# Shaping a nanobody against the small subunit of anthranilate 1,2-dioxygenase

The target is the small subunit of a Vibrio anthranilate 1,2-dioxygenase: MSVESIRQFLYKKSLLCDQKKWDEYIELFDENSEFHIPQWESELVHTTDPKAQMSLLYYSDRSGLEDRVFRIRTDKSAACKPLPRTMHEITNVIAEQDEHGNYKVTNNWVTHYHRFEVSDYFYGRSEYTLKPVDDDWKILRKFSVLLNDKVNHVLDFYHV

The starting binder is a nanobody (VHH): QVQLQESGGGLVQAGGSLRLSCAASGNIAAALNLGWYRQAPGKEREFVAAIFHSGSTYYADSVKGRFTISRDNAKNTVYLQMNSLKPEDTAVYYCASIMGKYWGQGTQVTVSS

Co-folded model of the target and the binder:
């Protein structure tokens, strides 16, 4: 397994998310995967323990993504709140194999989004634990730190 | 591999009640988010109710207030309590994972007038 295979996986993840192919996106995650966006407590310190500290978003397993996507598909109020168009940019991928045969992967990201004539973006860093599965990957953990945390609106999984 | 087995279907008069069960087995059964879907003859399969691992529940408008979904985590079993049944509730009811990957074989519910 190569860093190029990991880069292609992260590009696929971002493309599936941007195209709103939710089922394929969710299947990239292990059913027990953790999805975590910590909250900043001060200019230089963000939270780390989702069980004892606040998070901008935290799913302890894949059920949270499934629940959120289900709500996106079935919530009639969403007709008054269309999802933004998004484009995720992935850069600076660094990968190292751990002692369990998984890969610890870090990258930088920028997610541009547009809704109702307003364009904006979020950016930050992510840390993944990837499990090799045949010639492909599954996400065991996604930890994404949002660096421009404008915490004045609801953040969702597709912003990171 | 995951298996879903429905039970509890049958014939009931309008205004009556039935309780459906869906027993999940297999290596990831405890992690599944499960739902009920139904299909009447000549119609497309439609969503009825869902229950998520977190305990969140969702209902189709046509059954809201009459149907209740619940789960017993120790048994990996999801229940659909169907009250105030109407003839239009007549269908084959399927238990399925919310991602649509796993489906039961279905159980017939017939509501007579």

Residues are numbered sequentially along each chain, not by an antibody scheme. All structures and binding effects described here are computed, not measured.

The site is mostly helical and rich in acidic residues. In the starting complex, the nanobody's CDR1 loop meets target Glu31, Ser63 and Glu66. CDR2 lies along target residues from Asp61 to Arg71, including the aromatic Phe70, and CDR3 reaches target Asp23, Ile26, Glu27 and Glu66. Each candidate is made from the best design so far, the incumbent, and compared with it.

## Ala31→Val + Ile98→Val

Nanobody Ala31 in CDR1 has no lasting contact with the target, while Ile98 in CDR3 only grazes target Phe70. With valine at both positions, the candidate is expected to be a stronger binder and becomes the incumbent.

Val98 now rests against target Phe70. Nanobody Ala30 replaces Ile28 against target Glu31, Leu32 meets target Ser63, and Lys101 forms a salt bridge with target Glu27, although CDR2 loses contact with target Asp61 and Glu66. The loops seem to settle differently, but neither substitution can be credited alone.

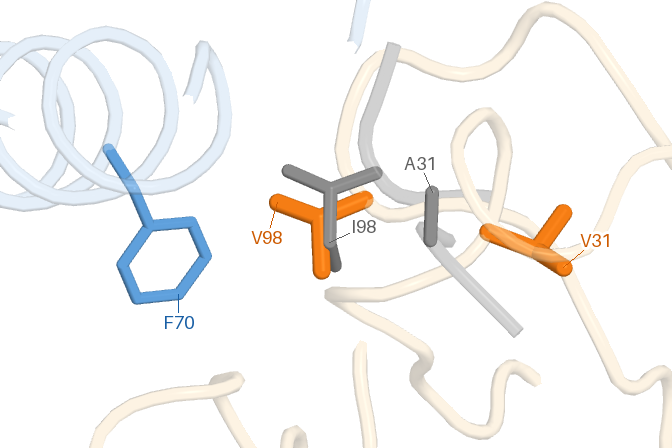
Ile98→Val and Ala31→Val are shown with target Phe70, with old side chains in gray, new ones in orange and target residues in blue. The close-ups each come from a single predicted structure, whose polar contacts are dashed; the text counts only contacts that most of the models share.

## Leu32→Gly + Asn33→Ser

Both CDR1 residues lie against target Ser63, and Asn33 also hydrogen-bonds to that residue's backbone and to target Glu66. Shortening the pair is expected to give a much weaker binder, so the incumbent stays.

No reliable binding arrangement emerges. The smaller side chains may fall short of their partners, and glycine may loosen the loop.

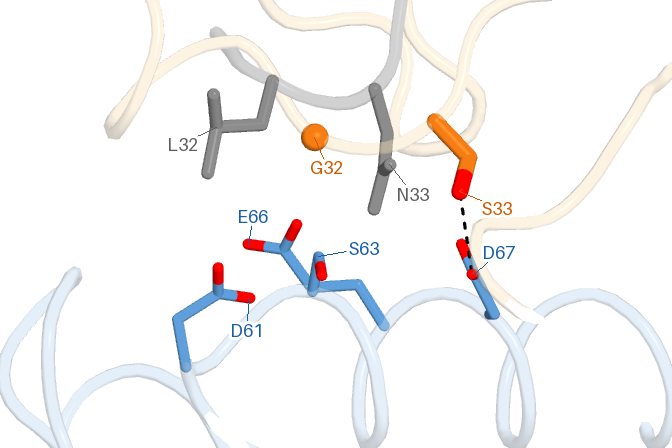
Asn33→Ser and Leu32→Gly appear with target Asp61, Ser63, Glu66 and Asp67.

## Ala50→Asp + Val98→Ala

Ala50 in CDR2 makes no persistent target contact, whereas nanobody Val98 touches target Phe70. This candidate is expected to bind far more weakly and is discarded.

Its placement on the target is uncertain. Adding a carboxylate near a hydrophobic patch and trimming a side chain that covers it could each be costly.

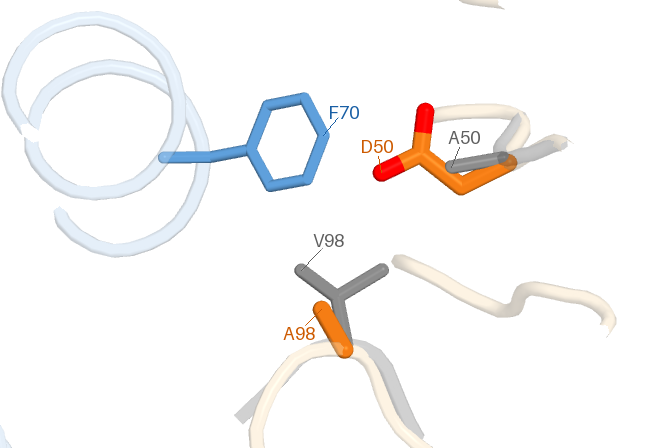
Val98→Ala and Ala50→Asp are laid onto the incumbent's pose beside target Phe70.

## Ala29→Ser

In CDR1, Ala29 brushes target Glu31 and Asn32. Predicted binding is about the same with serine, and alanine is retained.

Serine touches the same residues just as lightly, which suggests that its hydroxyl finds little to do at this edge of the site.

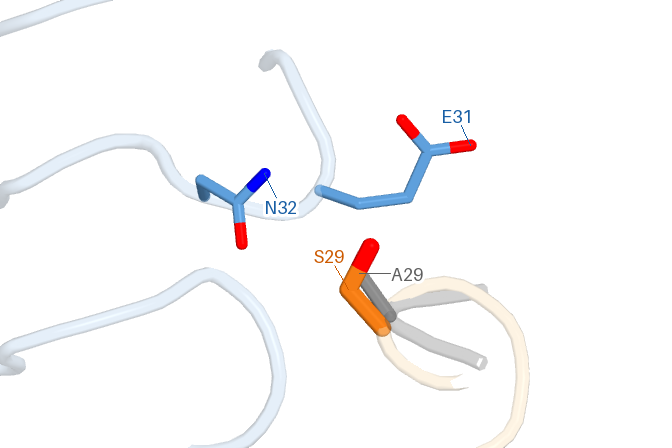
Ala29→Ser is shown near target Glu31 and Asn32.

## Asn33→Tyr + Ser54→Lys

Nanobody Asn33 hydrogen-bonds to target Ser63 and Glu66, while Ser54 in CDR2 scarcely reaches target Asp67. A much weaker binder is expected, and neither substitution is kept.

The complex cannot be modelled with confidence. Lysine seems compatible with an acidic neighbour, so crowding by tyrosine is a plausible cause, though the pairing leaves this unproven.

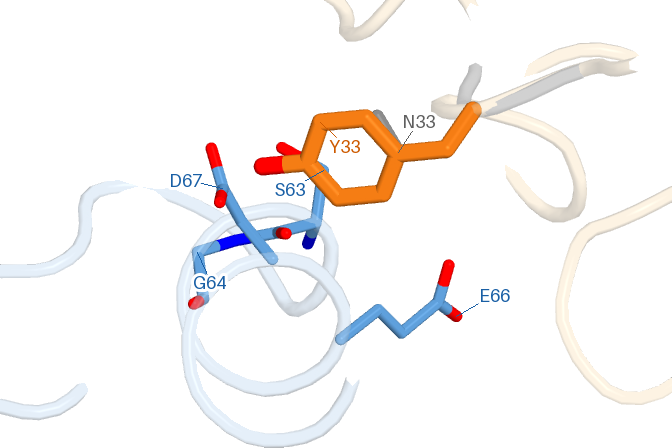
Asn33→Tyr is overlaid on the incumbent's pose with target Ser63, Gly64, Glu66 and Asp67.

## Tyr58→Met

Tyr58 in CDR2 lies against target Phe70 and Arg71 and hydrogen-bonds to the arginine. The methionine candidate is expected to be a stronger binder and takes over as incumbent.

Met58 touches both residues without the hydrogen bond. Nanobody Ala50 now meets target Phe70 and Met99 reaches target Val69, while Ala30 leaves target Glu31. A flexible chain in place of a rigid ring may let the surrounding nonpolar surfaces fit more closely.

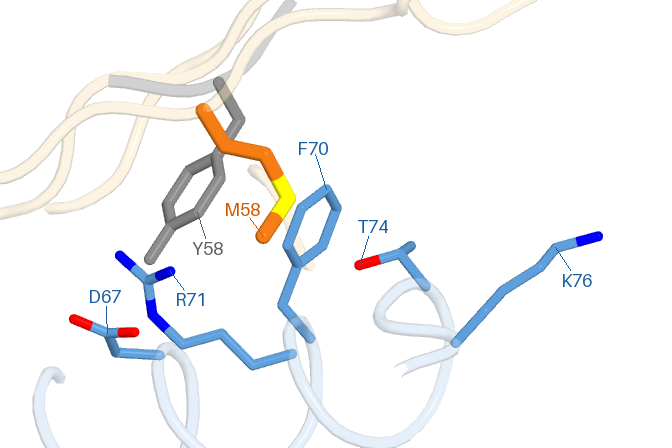
Tyr58→Met is drawn with target Asp67, Phe70, Arg71, Thr74 and Lys76.

## Met99→Tyr

Met99 in CDR3 nestles among target Ile26, Glu66 and Val69. Tyrosine here is expected to make a weaker binder, so methionine remains.

The ring contacts target Asp23, Ile26, Glu27 and Glu66, and the residue hydrogen-bonds to Glu27 and the Asp23 backbone. Nanobody Ala30 also regains target Glu31. However, the contact with target Val69 disappears, as does that between nanobody Ala50 and target Phe70. New hydrogen bonds, which must compete with water, apparently fail to repay the lost hydrophobic packing.

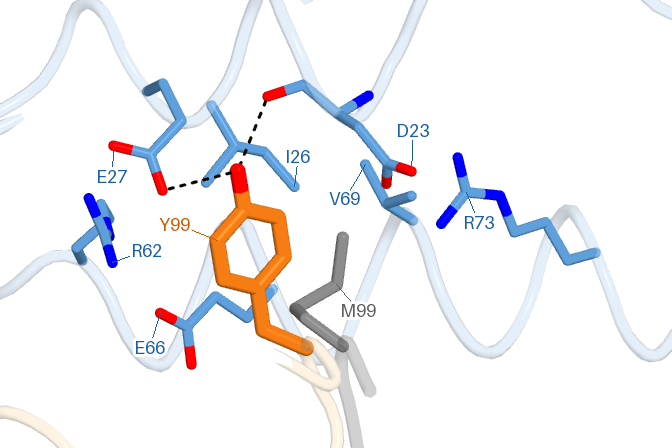
Met99→Tyr appears among target residues including Asp23, Ile26, Glu27, Glu66 and Val69.

## Leu32→Val + Thr57→Pro

Nanobody Leu32 leans on target Ser63, and Thr57 in CDR2 makes glancing contact with target Arg71. The resulting candidate is expected to be a far weaker binder and is set aside.

It finds no convincing position on the target. Valine's shorter reach or proline's constraint on the CDR2 backbone could be responsible.

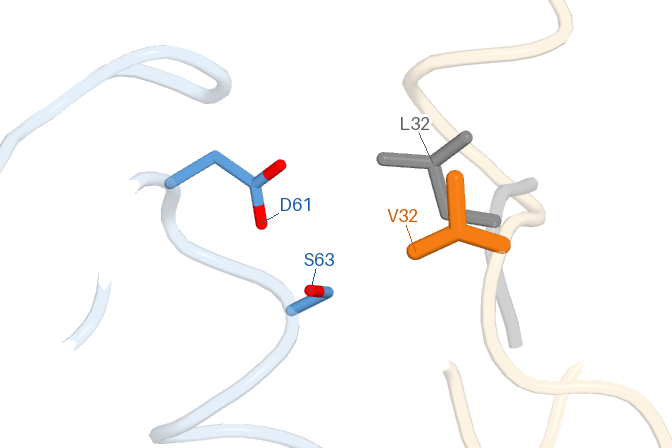
Leu32→Val is shown with target Asp61 and Ser63.

## Leu32→Arg

The incumbent's Leu32 contacts only target Ser63. With arginine, the nanobody is expected to be a stronger binder, and this substitution is carried forward.

Arg32 keeps that contact, lies against target Asp61 in a salt bridge, and hydrogen-bonds to target Asn32 and the backbone of target Glu31. Its long, positively charged side chain probably suits this acidic, polar corner, where leucine's could form no such bonds.

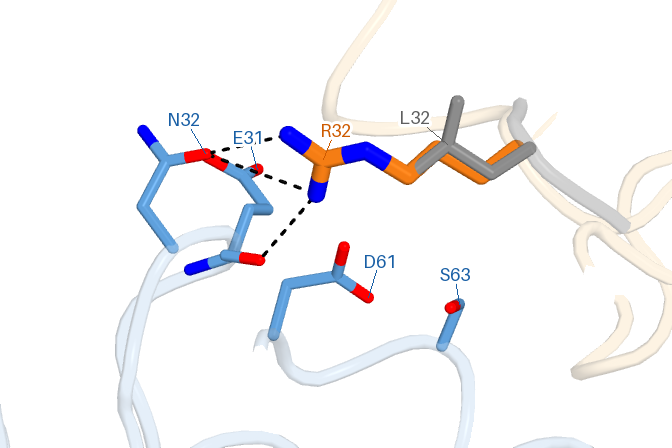
Leu32→Arg is drawn with target Glu31, Asn32, Asp61 and Ser63.

## Gly100→Gln

Gly100 in CDR3 has no stable partner on the target. Glutamine leaves expected binding essentially unchanged, and the incumbent stands.

Gln100 finds no partner either, which likely explains the indifference. A hydrogen bond from nanobody Asn27 to target Glu31 is lost without evident cost.

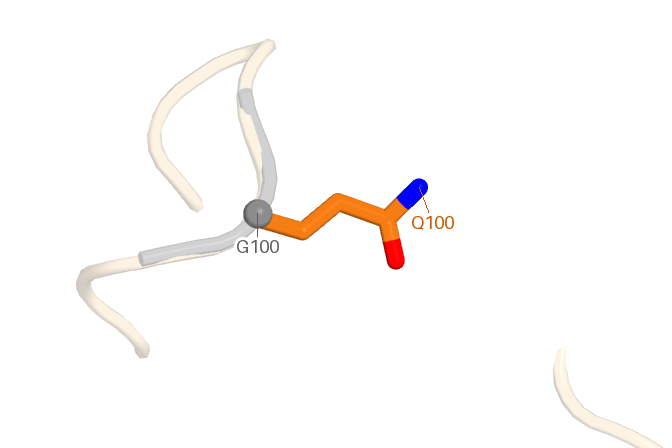
Gly100→Gln is shown with no target residue close enough to draw.

## Phe52→Asp

Phe52 in CDR2 spreads across target Asp67, Phe70 and Arg71. Replacing it with aspartate is expected to yield a much weaker binder, so phenylalanine stays.

No dependable complex is predicted. Besides removing the ring, the substitution would put a negative charge near target Asp67, and repulsion probably compounds the loss.

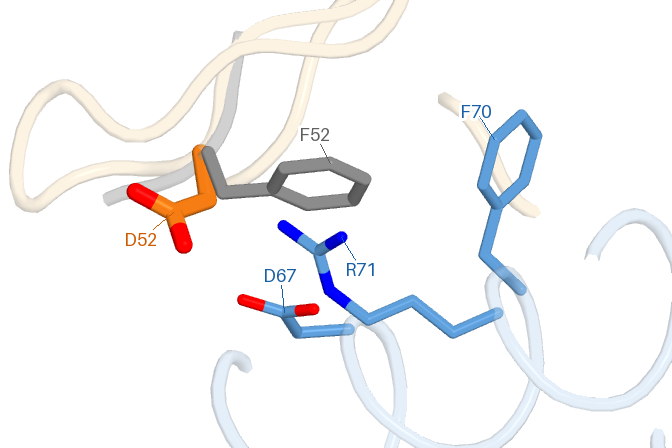
Phe52→Asp is laid onto the incumbent's pose with target Asp67, Phe70 and Arg71.

## Val98→Leu

Nanobody Val98 sits against target Phe70. The leucine candidate is expected to bind about as well and does not displace the incumbent.

Leu98 touches the same ring, so this position appears to tolerate some variation in aliphatic shape.

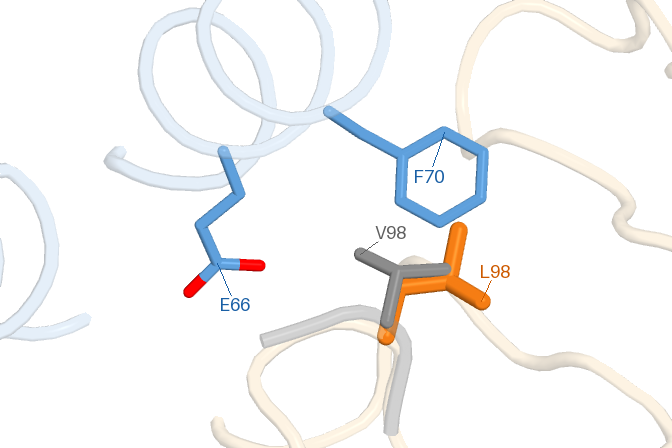
Val98→Leu appears beside target Glu66 and Phe70.

## Phe52→Trp

Here nanobody Phe52, which contacts target Asp67, Phe70 and Arg71, gives way to a larger aromatic residue. The expectation is a far weaker binder, and the candidate is dropped.

Its docking is too uncertain to assign contacts. The indole may be too bulky for the space, implying that aromatic character alone is insufficient.

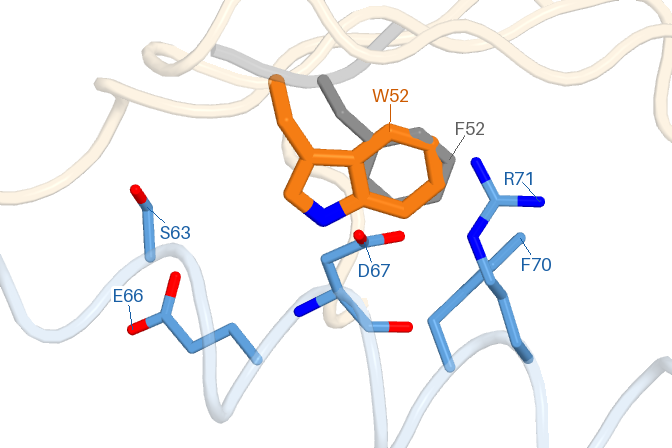
Phe52→Trp is shown with target Ser63, Glu66, Asp67, Phe70 and Arg71.

## Met58→Glu

Nanobody Met58 rests on target Phe70 and Arg71. Glutamate is expected to give a binder of similar strength, and methionine is kept.

Glu58 still touches target Phe70 and forms a salt bridge with Arg71. Meanwhile, nanobody Ala50 and Val98 lose target Phe70, and Met99 loses target Val69. The charge pair may roughly offset this looser packing.

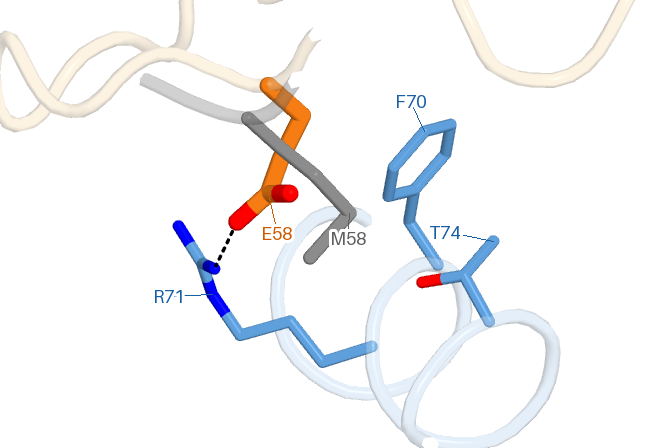
Met58→Glu is drawn with target Phe70, Arg71 and Thr74.

## Arg32→Pro + Ser56→Thr

Nanobody Arg32 engages target Glu31, Asn32, Asp61 and Ser63, while Ser56 in CDR2 hydrogen-bonds to target Arg71. Together these substitutions are expected to produce a much weaker binder, and both are rejected.

No trustworthy arrangement is found. Proline cannot reproduce arginine's polar bonds and may distort CDR1, though threonine could also contribute.

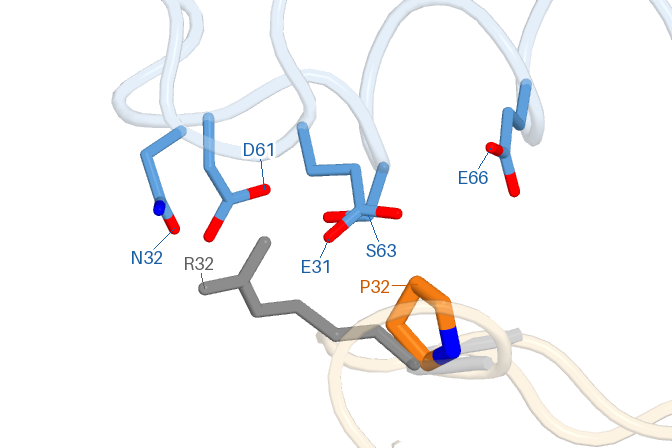
Arg32→Pro appears with target Glu31, Asn32, Asp61, Ser63 and Glu66.

## Asn33→Arg

Nanobody Asn33 bonds to the target's Ser63 backbone and Glu66. With arginine in its place, the candidate is expected to be a far weaker binder, leaving the incumbent unchanged.

The model offers no credible placement. Although a positive charge complements the nearby acids, there is probably too little room for so long a side chain.

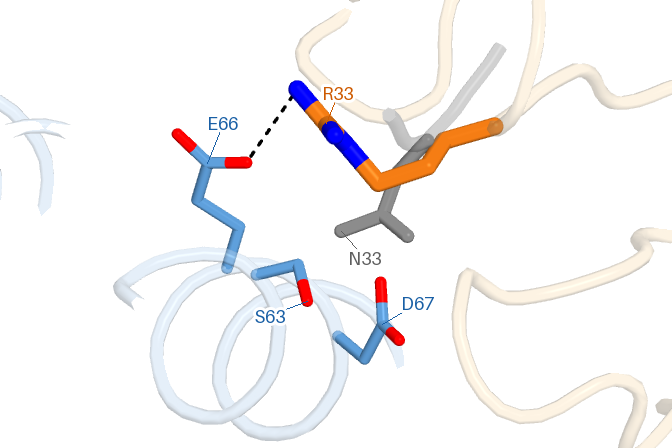
Asn33→Arg is shown with target Ser63, Glu66 and Asp67.

## Phe52→Pro

Proline replaces the nanobody ring that covers target Asp67, Phe70 and Arg71. A weaker binder is expected, so Phe52 is retained.

Pro52 reaches only target Asp67. Nanobody His53 loses target Ser63, and the hydrogen bond from Ser56 to target Arg71 becomes a backbone interaction. Reduced packing likely explains the decline, which may be milder than with aspartate or tryptophan because proline adds neither charge nor bulk.

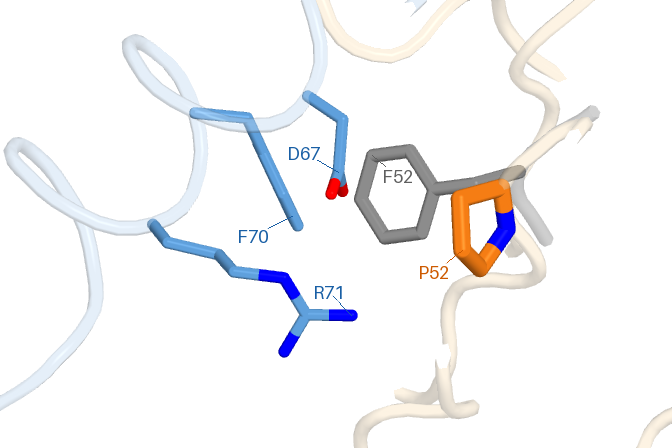
Phe52→Pro is drawn with target Asp67, Phe70 and Arg71.

## Asn33→Gln

This substitution lengthens by one methylene the nanobody side chain that bonds to target Ser63 and Glu66. The candidate is expected to be a much weaker binder and is not adopted.

Gln33 preserves asparagine's contacts, but nanobody Asn27 loses its hydrogen bond to target Glu31, and Arg32 leaves target Ser63. The extra length may displace CDR1, although these contact changes do not fully explain so large a penalty.

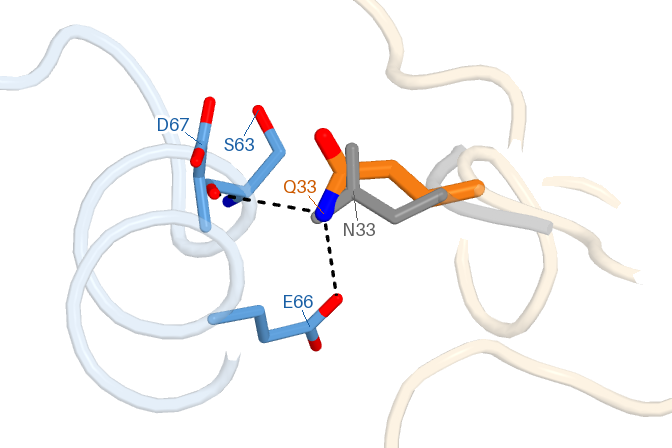
Asn33→Gln appears with target Ser63, Glu66 and Asp67.

## Ala31→Val + Leu32→Arg + Tyr58→Met + Ile98→Val

The best design overall combines these substitutions. It is expected to be a far stronger binder than the starting nanobody, and its interface is predicted with confidence.

Its sequence is: QVQLQESGGGLVQAGGSLRLSCAASGNIAAVRNLGWYRQAPGKEREFVAAIFHSGSTMYADSVKGRFTISRDNAKNTVYLQMNSLKPEDTAVYYCASVMGKYWGQGTQVTVSS

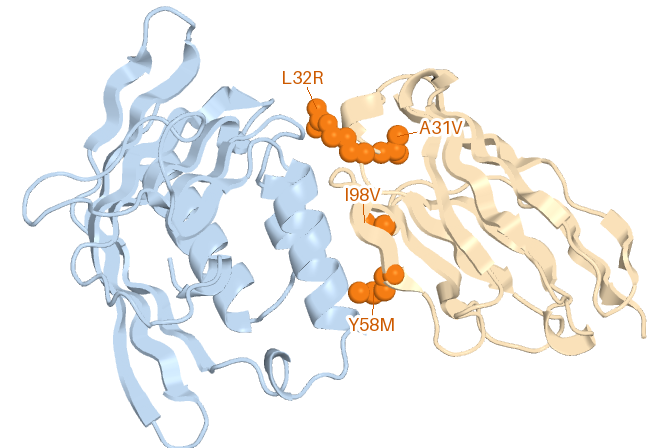
The final complex shows the target in pale blue and the nanobody in pale orange, with side chains that differ from the start as orange spheres.

## What this target wants from a binder

The predictions favor closely fitted nonpolar side chains around target Phe70, supplied by nanobody Phe47, Ala50, Phe52, Met58 and Val98, with Met99 extending the cover to target Ile26 and Val69. Position 52 prefers phenylalanine to every alternative tried, whereas position 98 also accepts leucine and position 58 accepts glutamate.

In the polar part of the site, they favor a long, positive side chain at nanobody position 32, reaching target Asp61, and the short amide of Asn33 against target Ser63 and Glu66. Nanobody Ser56 bonds to target Arg71 and Lys101 pairs with target Glu27, though neither is tested alone.

The predictions argue against lengthening nanobody residue 33, placing negative charge or extra bulk at 52, and trading Met99's packing for tyrosine's hydrogen bonds. Short residues at 32 also fare poorly, but appear only in paired substitutions. Throughout, a complementary charge or an added hydrogen bond seems to help only when the surrounding fit is preserved.